Q: What is the starting design, and how does it sit on its target?

A: It is a 68-residue, three-helix minibinder against the transcriptional repressor NrdR.

Target: MRCPFCAHDDSQVKDSRPTDDGAAIRRRRQCEGCGARFTTFERIQLREMTVVKSDGRREVFDRSKLERSISVACRKRPVDPARIERLATAIQRQIETSGDSEIPAASVGGMVMDGLKALDSVAYIRFASVYKDFREAKDFEDFAGAVSEAGRDG

Starting binder: GRPPLATLLAFYRLAGRLYMNQPNASPRFRRQIRRAARELFRGVRTPEEADRAGRRWFAELDRLDRAQ

Here is the predicted structure of the unmutated complex.
């Protein structure tokens, strides 16, 4: 593992623990060249996936970018970080098992929106405001009706 | 493309309702949200106008939420 501080290739694993969702191994490392300490995550990648943007640009699916986007939507919301991690893992697996080598960015955004509906409605609406990939007004009216019914005392 | 005007307006109304229905939403916070909605969406007639107003709307919702 190349050290991010000095570029030395050798490091010693000092500790290994599964993450809260069990989908990765967190390893604490110390560089054998400079002594710097850093953490790595070992995750299963079933295969490399390409995300296709609406303008035709292509980029490799980035789990960290996905998780950051979900975390930003959940900023200052009462959402357990472990639930965010589990959602990111579930989306990654859904993409990897879809049978296609490429996936539209809009489809990834839809998966995030579906997950956020279950996590936190304010996080959902904040995320949806950026992506604006609505199918029909009915989708939002149905969701709004369900929320109004549950929260009519407000 | 861009969603129809009715869809955008329904979406923005939902957003305001969700912010106002938070457990910690004060009466003042709710009044501020209602006032902002009236000002930002006054005279909005096209999807392009709604989209511009919507960006300011979410910025204002977040600002008011942070301030309460």
């Amino acid at each position: 593992m190349r050290c991010p501080f000095c570029a030395h290739d050798d490091s010693q694993v000092k500790d290994s623990r599964p993450t809260d969702d069990g989908a990765a191994i967190r390893r604490r490392r110390q560089c054998e060249g400079c002594g710097a300490r850093f953490t790595t995550f070992e995750r299963i990648q079933l295969r490399e996936m390409t995300v296709v943007k609406s303008d035709g640009r292509r980029e490799v699916f980035d789990r960290s970018k996905l998780e950051r986007s979900i975390s930003v939507a959940c900023r200052k919301r009462p959402v357990d970080p472990a639930r965010i991690e589990r959602l990111a893992t579930a989306i990654q697996r859904q993409i990897e098992t879809s049978g296609d080598s490429e996936i539209p960015a809009a489809s990834v955004g839809g998966m995030v929106m579906d997950g956020l509906k279950a996590l936190d409605s304010v996080a959902y609406i904040r995320f949806a405001s950026v992506y604006k990939d609505f199918r029909e007004a009915k989708d939002f009216e149905d969701f709004a009706g369900a929320v109004s019914e549950a929260g009519r005392d407000g | 493309g861009r969603p129809p005007l009715a869809t955008l307006l329904a979406f923005y109304r939902l957003a305001g309702r969700l912010y106002m229905n938070q457990p910690n939403a004060s009466p003042r916070f709710r009044r501020q949200i209602r006032r902002a909605a009236r000002e930002l969406f006054r005279g909005v007639r096209t999807p392009e106008e709604a989209d511009r107003a919507g960006r300011r709307w979410f910025a204002e919702l977040d600002r008011l939420d942070r301030a309460q």

All structures and binding effects here are model predictions, not experimental findings. The binder's helix 1 lays Phe11, Leu14 and Leu18 against a hydrophobic target surface around Ile125, Phe140 and Phe143. From helix 3, Phe58 also meets target Ile125, while Asp51 and Asp62 form salt bridges with target Lys132 and Arg126.

Q: Would you expect M20K+W57F to help this binder engage the target?

A: Yes, it is predicted to help. Neither position, in helices 1 and 3 respectively, touches the target steadily before or after, so contacts don't explain the gain. This mutant becomes the current lead.

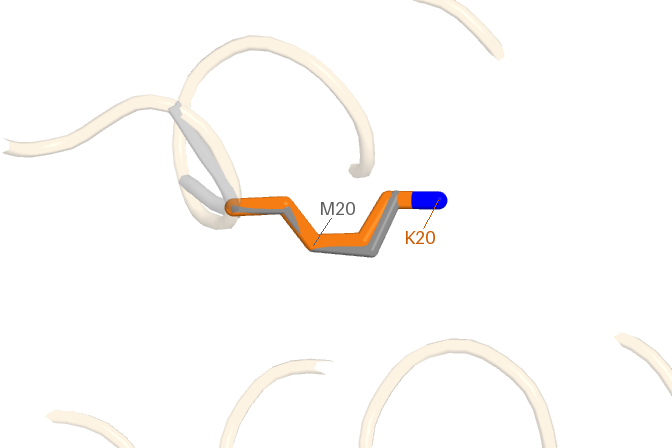
M20K, with no target residue near enough to draw; close-ups show old side chains gray, new ones orange and target residues blue. The close-ups each come from a single predicted structure, whose polar contacts are dashed; the text counts only contacts that most of the models share.

Q: Does F11M make the binder less effective?

A: No, more effective in the model, and it is kept. In helix 1, Met11 retains target Ala128, Ser129 and Phe140 and trades Ile125 for Phe134, while binder Arg17 gains target Val147. A flexible hydrophobic chain may fit here better than a rigid ring.

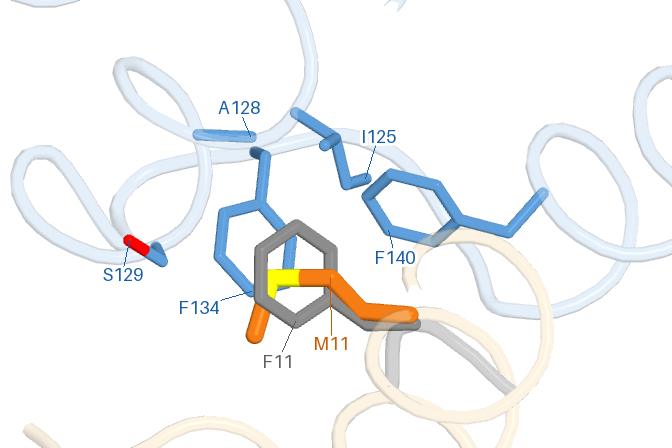
F11M with target Ile125, Ala128, Ser129, Phe134 and Phe140.

Q: Is A6V+A10V+L14K worth it?

A: Probably not; predicted binding falls sharply, with no reliable placement on the target. In the current lead's helix 1, Ala6 grazes target Ala137, Ala10 rests on it, and Leu14 nestles among target Ile125, Phe140, Phe143 and Ala144. Burying lysine's charge there is a plausible cause, though the valines could contribute.

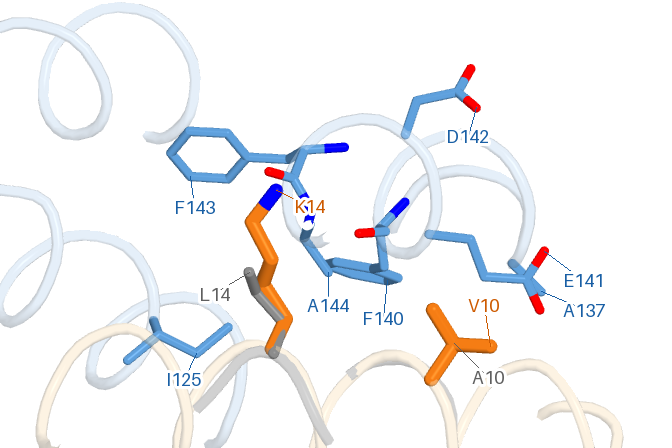
L14K and A10V with target Ile125, Ala137, Phe140 and Phe143.

Q: Does L8A+L14K+L18G improve complementarity?

A: No, modelled binding is far worse and the docking is uncertain. Leu8 has no steady contact to lose, but Leu18 covers target Ser121, Ile125, Phe143 and Val147. Glycine would strip that packing and could loosen helix 1, on top of the charge at 14.

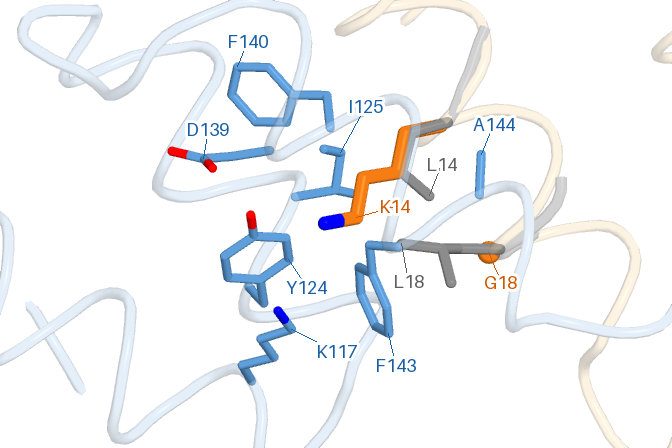
L14K and L18G with target Tyr124, Ile125, Phe140 and Phe143.

Q: Does R30H make the binder stick better?

A: No, it is predicted to bind much worse, without a dependable pose. Arg30, in helix 2, makes no lasting target contact, so the interface offers no explanation.

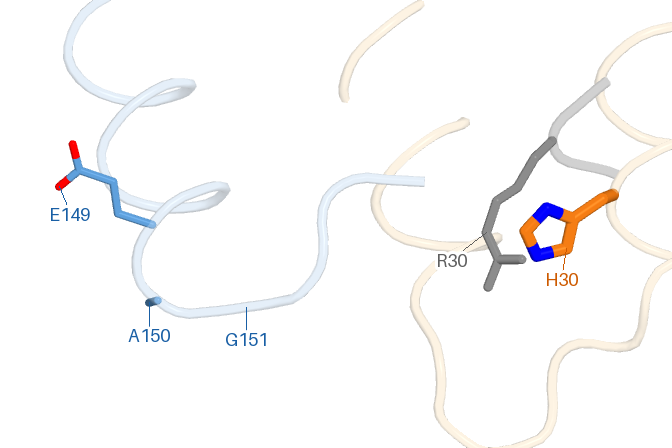
R30H with target Glu149, Ala150 and Gly151.

Q: Will the target be bound less tightly after L8I+R30D?

A: Yes, far less tightly, by prediction. Ile8 gains a contact with target Lys132, Asp30 stays out of contact, and binder Arg17 loses target Val147. These small shifts hardly explain the drop. Both replacements of Arg30 remove a positive charge, which may matter indirectly.

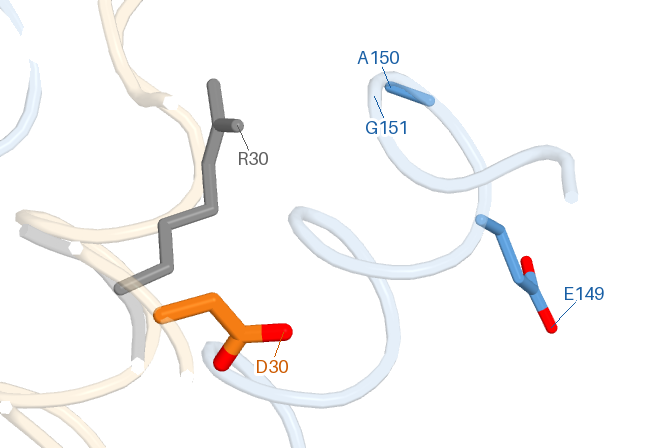
R30D with target Glu149, Ala150 and Gly151.

Q: Should L14K alone help engagement?

A: No, it is expected to hinder it severely, leaving no credible pose. Leu14's hydrophobic surroundings, including target Phe140 and Phe143, probably cannot compensate a buried charge. This change alone could account for both earlier losses that include it.

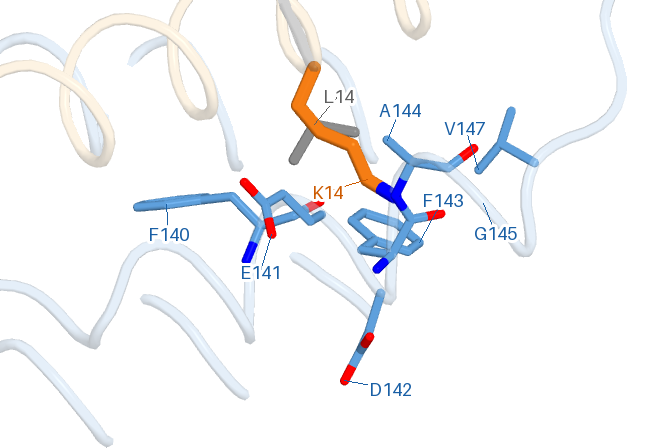
L14K with target Phe140, Phe143, Ala144 and Val147.

Q: Does R17Y+F58L render the binder less effective?

A: Yes, much less in the model, which cannot place it confidently. Arg17 in helix 1 hydrogen-bonds to the backbone of target Ala144 and touches Val147; Phe58 in helix 3 covers target Ile125, Arg126 and Ser129. Tyrosine may fit poorly, or leucine may leave a gap.

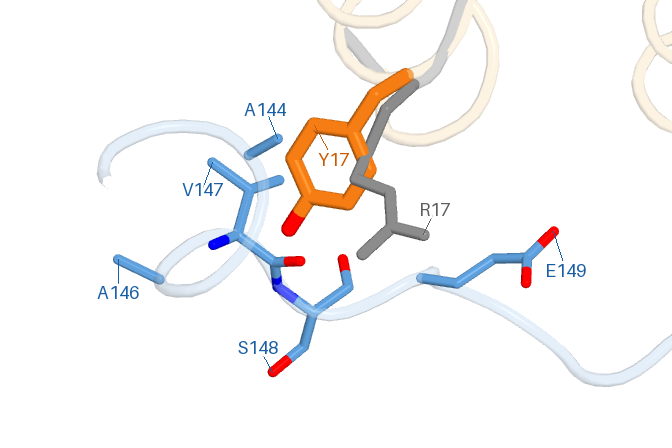
R17Y with target Ala144, Val147 and Ser148.

Q: What about L14I+R31Q: worth it?

A: Probably not; a steep fall is predicted, with no settled pose. Arg31 in helix 2 has no steady target contact. Isoleucine stays hydrophobic but branches nearer the backbone, so Leu14's site may demand a particular shape, though this pair cannot prove it.

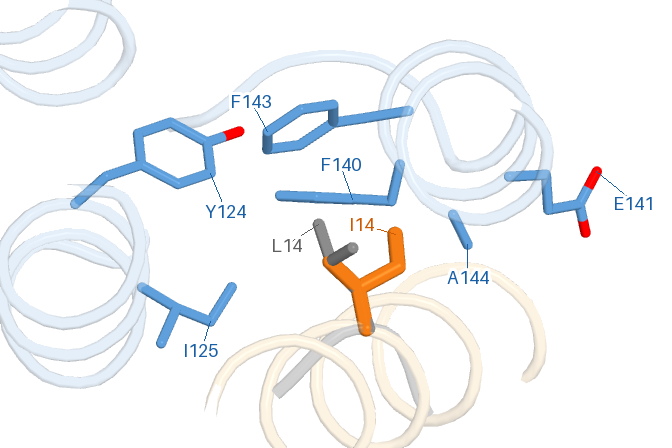
L14I with target Ile125, Phe140, Phe143 and Ala144.

Q: Does Y19V improve the fit?

A: No, computed binding worsens greatly and the placement becomes unreliable. Tyr19 in helix 1 leans on target Val122. Valine may be too short to replace the ring, and it is less suited to helices.

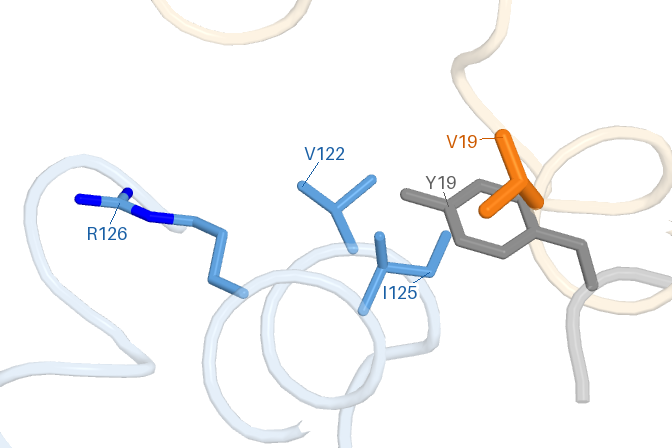
Y19V with target Val122, Ile125 and Arg126.

Q: Does T7P+R31N+D65E make it stick better?

A: Yes, predicted binding improves, making this the current lead. Near the start of helix 1, where proline is more easily tolerated, Pro7 keeps target Phe134, Glu136 and Ala137 and swaps Phe140 for Arg135. Binder Arg2 gains a backbone hydrogen bond to that arginine, Pro4 rests against it, and Leu8 reaches target Phe134. In helix 3, the longer Glu65 keeps Asp65's salt bridge with target Arg77 and adds Arg126. Position 31 remains out of contact. No single change can take the credit.

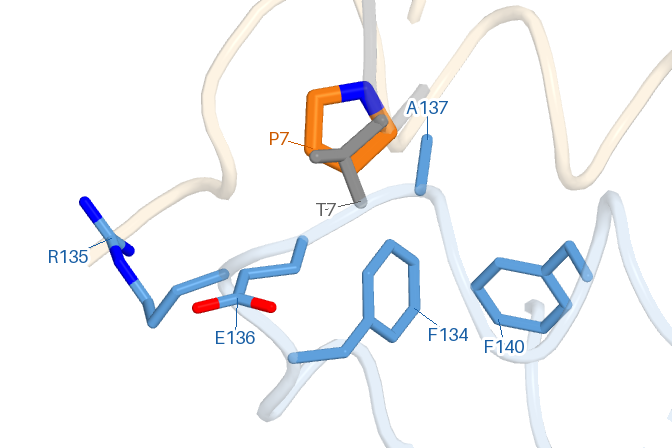
T7P with target Phe134, Arg135, Glu136, Ala137 and Phe140.

Q: Is the target held less tightly after A6L?

A: Yes, much less tightly in the prediction, and no clear pose emerges. Ala6 only brushes target Ala137, so contacts say little. Extra bulk might disturb how the start of helix 1 sits.

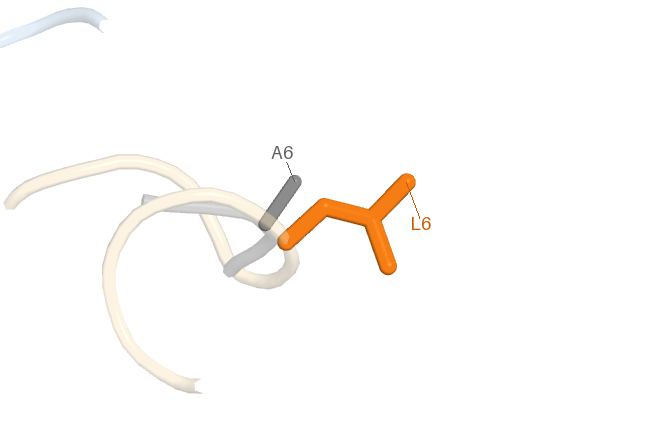
A6L, with no target residue near enough to draw.

Q: Would you expect Y12L+L18V+K20E to help?

A: No, predicted engagement is about the same, so the current lead stays. All three lie in helix 1. Leu12 loses a faint touch on target Lys132, and Glu20 loses the salt bridge Lys20 by now makes with target Glu149. Val18 keeps target Ser121 and Val147 but exchanges Ile125 and Phe143 for Val122. Binder Ala10 gains target Phe140, while Leu8, Arg17 and Phe58 each lose an interaction. These positions seem adaptable, although opposing effects could be cancelling.

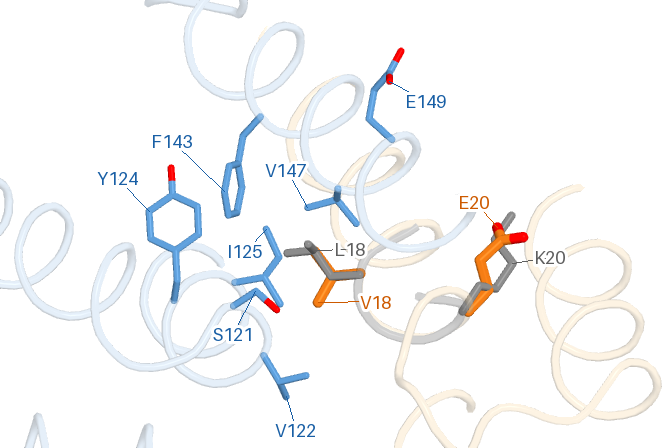
L18V and K20E with target Ser121, Val122, Ile125, Val147 and Glu149.

Q: Does P3G+L14V+K20V make the binder less effective?

A: Yes, far less by prediction, with no trustworthy docking. Glycine removes the ring that Pro3, in the opening loop, sets against target Lys132 and Phe134. Val14 may underfill leucine's site. Val20 cannot pair with target Glu149, though the previous mutant tolerates losing that bridge.

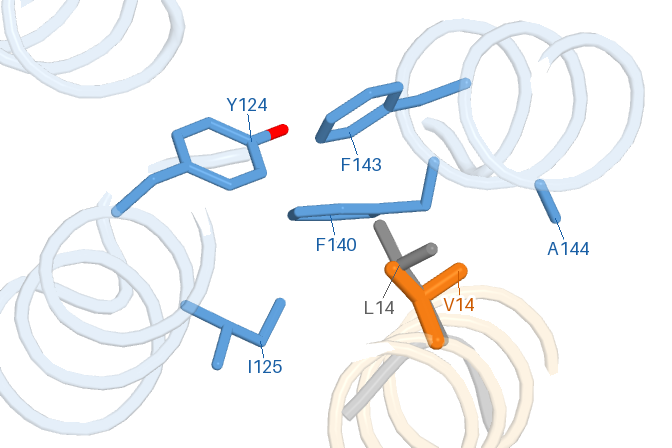
L14V with target Ile125, Phe140, Phe143 and Ala144.

Q: Is Y19V+N31Y worth making?

A: Probably not; predicted binding drops heavily and the pose is unresolved. Asn31 has no steady target contact, but Tyr19 now hydrogen-bonds to target Arg126 besides touching Val122. Valine cannot make that bond, and its earlier result makes it the likelier cause.

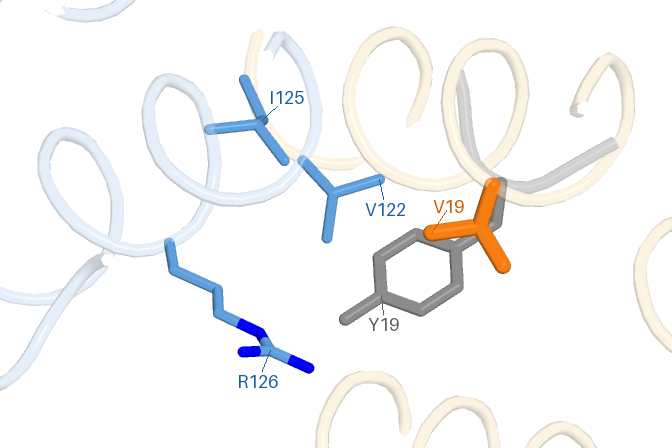
Y19V with target Val122, Ile125 and Arg126.

Q: Does R17L improve complementarity?

A: Yes, modelled binding improves, and the change is carried forward. Leu17 stays against target Ala144 but gives up arginine's backbone hydrogen bond and its contact with target Val147. Binder Ala10 gains target Phe140. A helix-friendly, nonpolar side chain may let helix 1 settle more snugly.

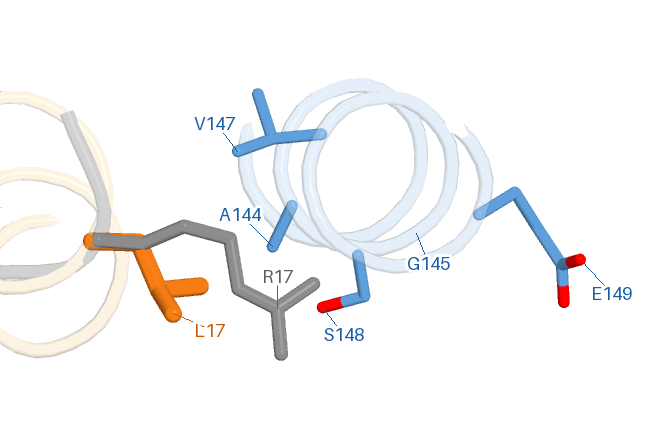
R17L with target Ala144, Val147 and Ser148.

Q: Does P3V+A10G+D62E make the binder stick better?

A: No, it is predicted to bind far worse, with no secure placement, so the current lead stands. Val3 loses proline's rigidity beside target Lys132 and Phe134. Gly10 removes the methyl touching target Ala137 and Phe140. Glu62 keeps the charge but may misalign helix 3's salt bridge with target Arg126. Any could be responsible.

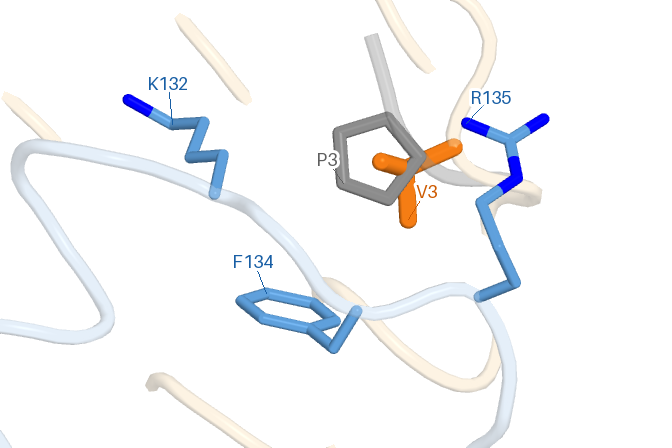
P3V with target Lys132, Phe134 and Arg135.

Q: Will binding be less tight after L8M+R13Q+Y19Q?

A: Yes, a large loss is predicted, without a convincing pose. In helix 1, Leu8 touches target Lys132 and Phe134, while Arg13 only skims target Ala144. Gln19 can hydrogen-bond but lacks tyrosine's ring against target Val122. That would fit the Y19V result, though the other changes may contribute.

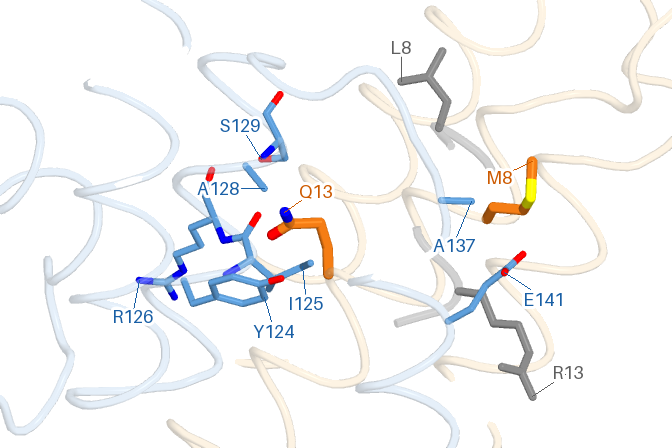
L8M and R13Q with target Ile125, Ala128, Ser129 and Ala137.

Q: Which design comes out best overall?

A: The one carrying T7P+F11M+R17L+M20K+R31N+W57F+D65E. Its predicted binding is far better than the starting design's, and its interface is modelled with confidence.

Final binder: GRPPLAPLLAMYRLAGLLYKNQPNASPRFRNQIRRAARELFRGVRTPEEADRAGRRFFAELDRLERAQ

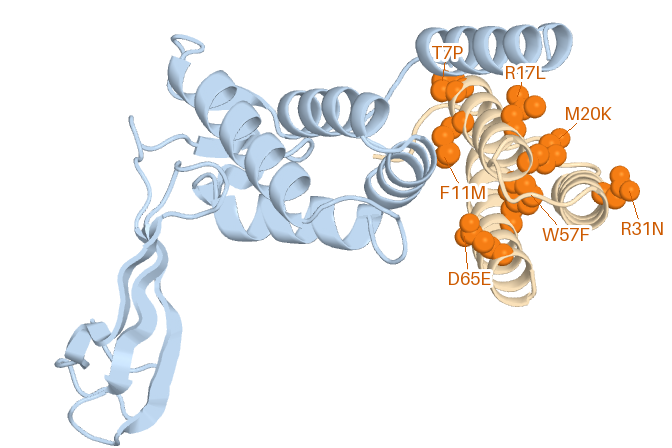
The final complex, target pale blue and binder pale orange, with side chains that differ from the start as orange spheres.

Q: What does this target want from a binder?

A: The predictions favor a nonpolar helix face over target Ile125, Phe134, Phe140, Phe143 and Ala144. On the binder, that means leucine at 14, flexible methionine at 11, leucine at 17 and a hydrophobic residue at 18, with Tyr19 reaching target Val122 and Arg126.

The best design also sets Pro3, Pro4 and Pro7 against the target loop around Phe134 and Arg135, and Phe58 against target Ile125. Its acidic Asp51, Asp62 and Glu65 meet the target's basic Lys132, Arg126 and Arg77, although their individual contributions are untested.

The predictions disfavor lysine at binder position 14, valine at 19, leucine at 6 and histidine at 30, each very costly alone. Isoleucine or valine at 14 and glycine at 3, 10 or 18 also call for caution, but that evidence comes only from combined changes.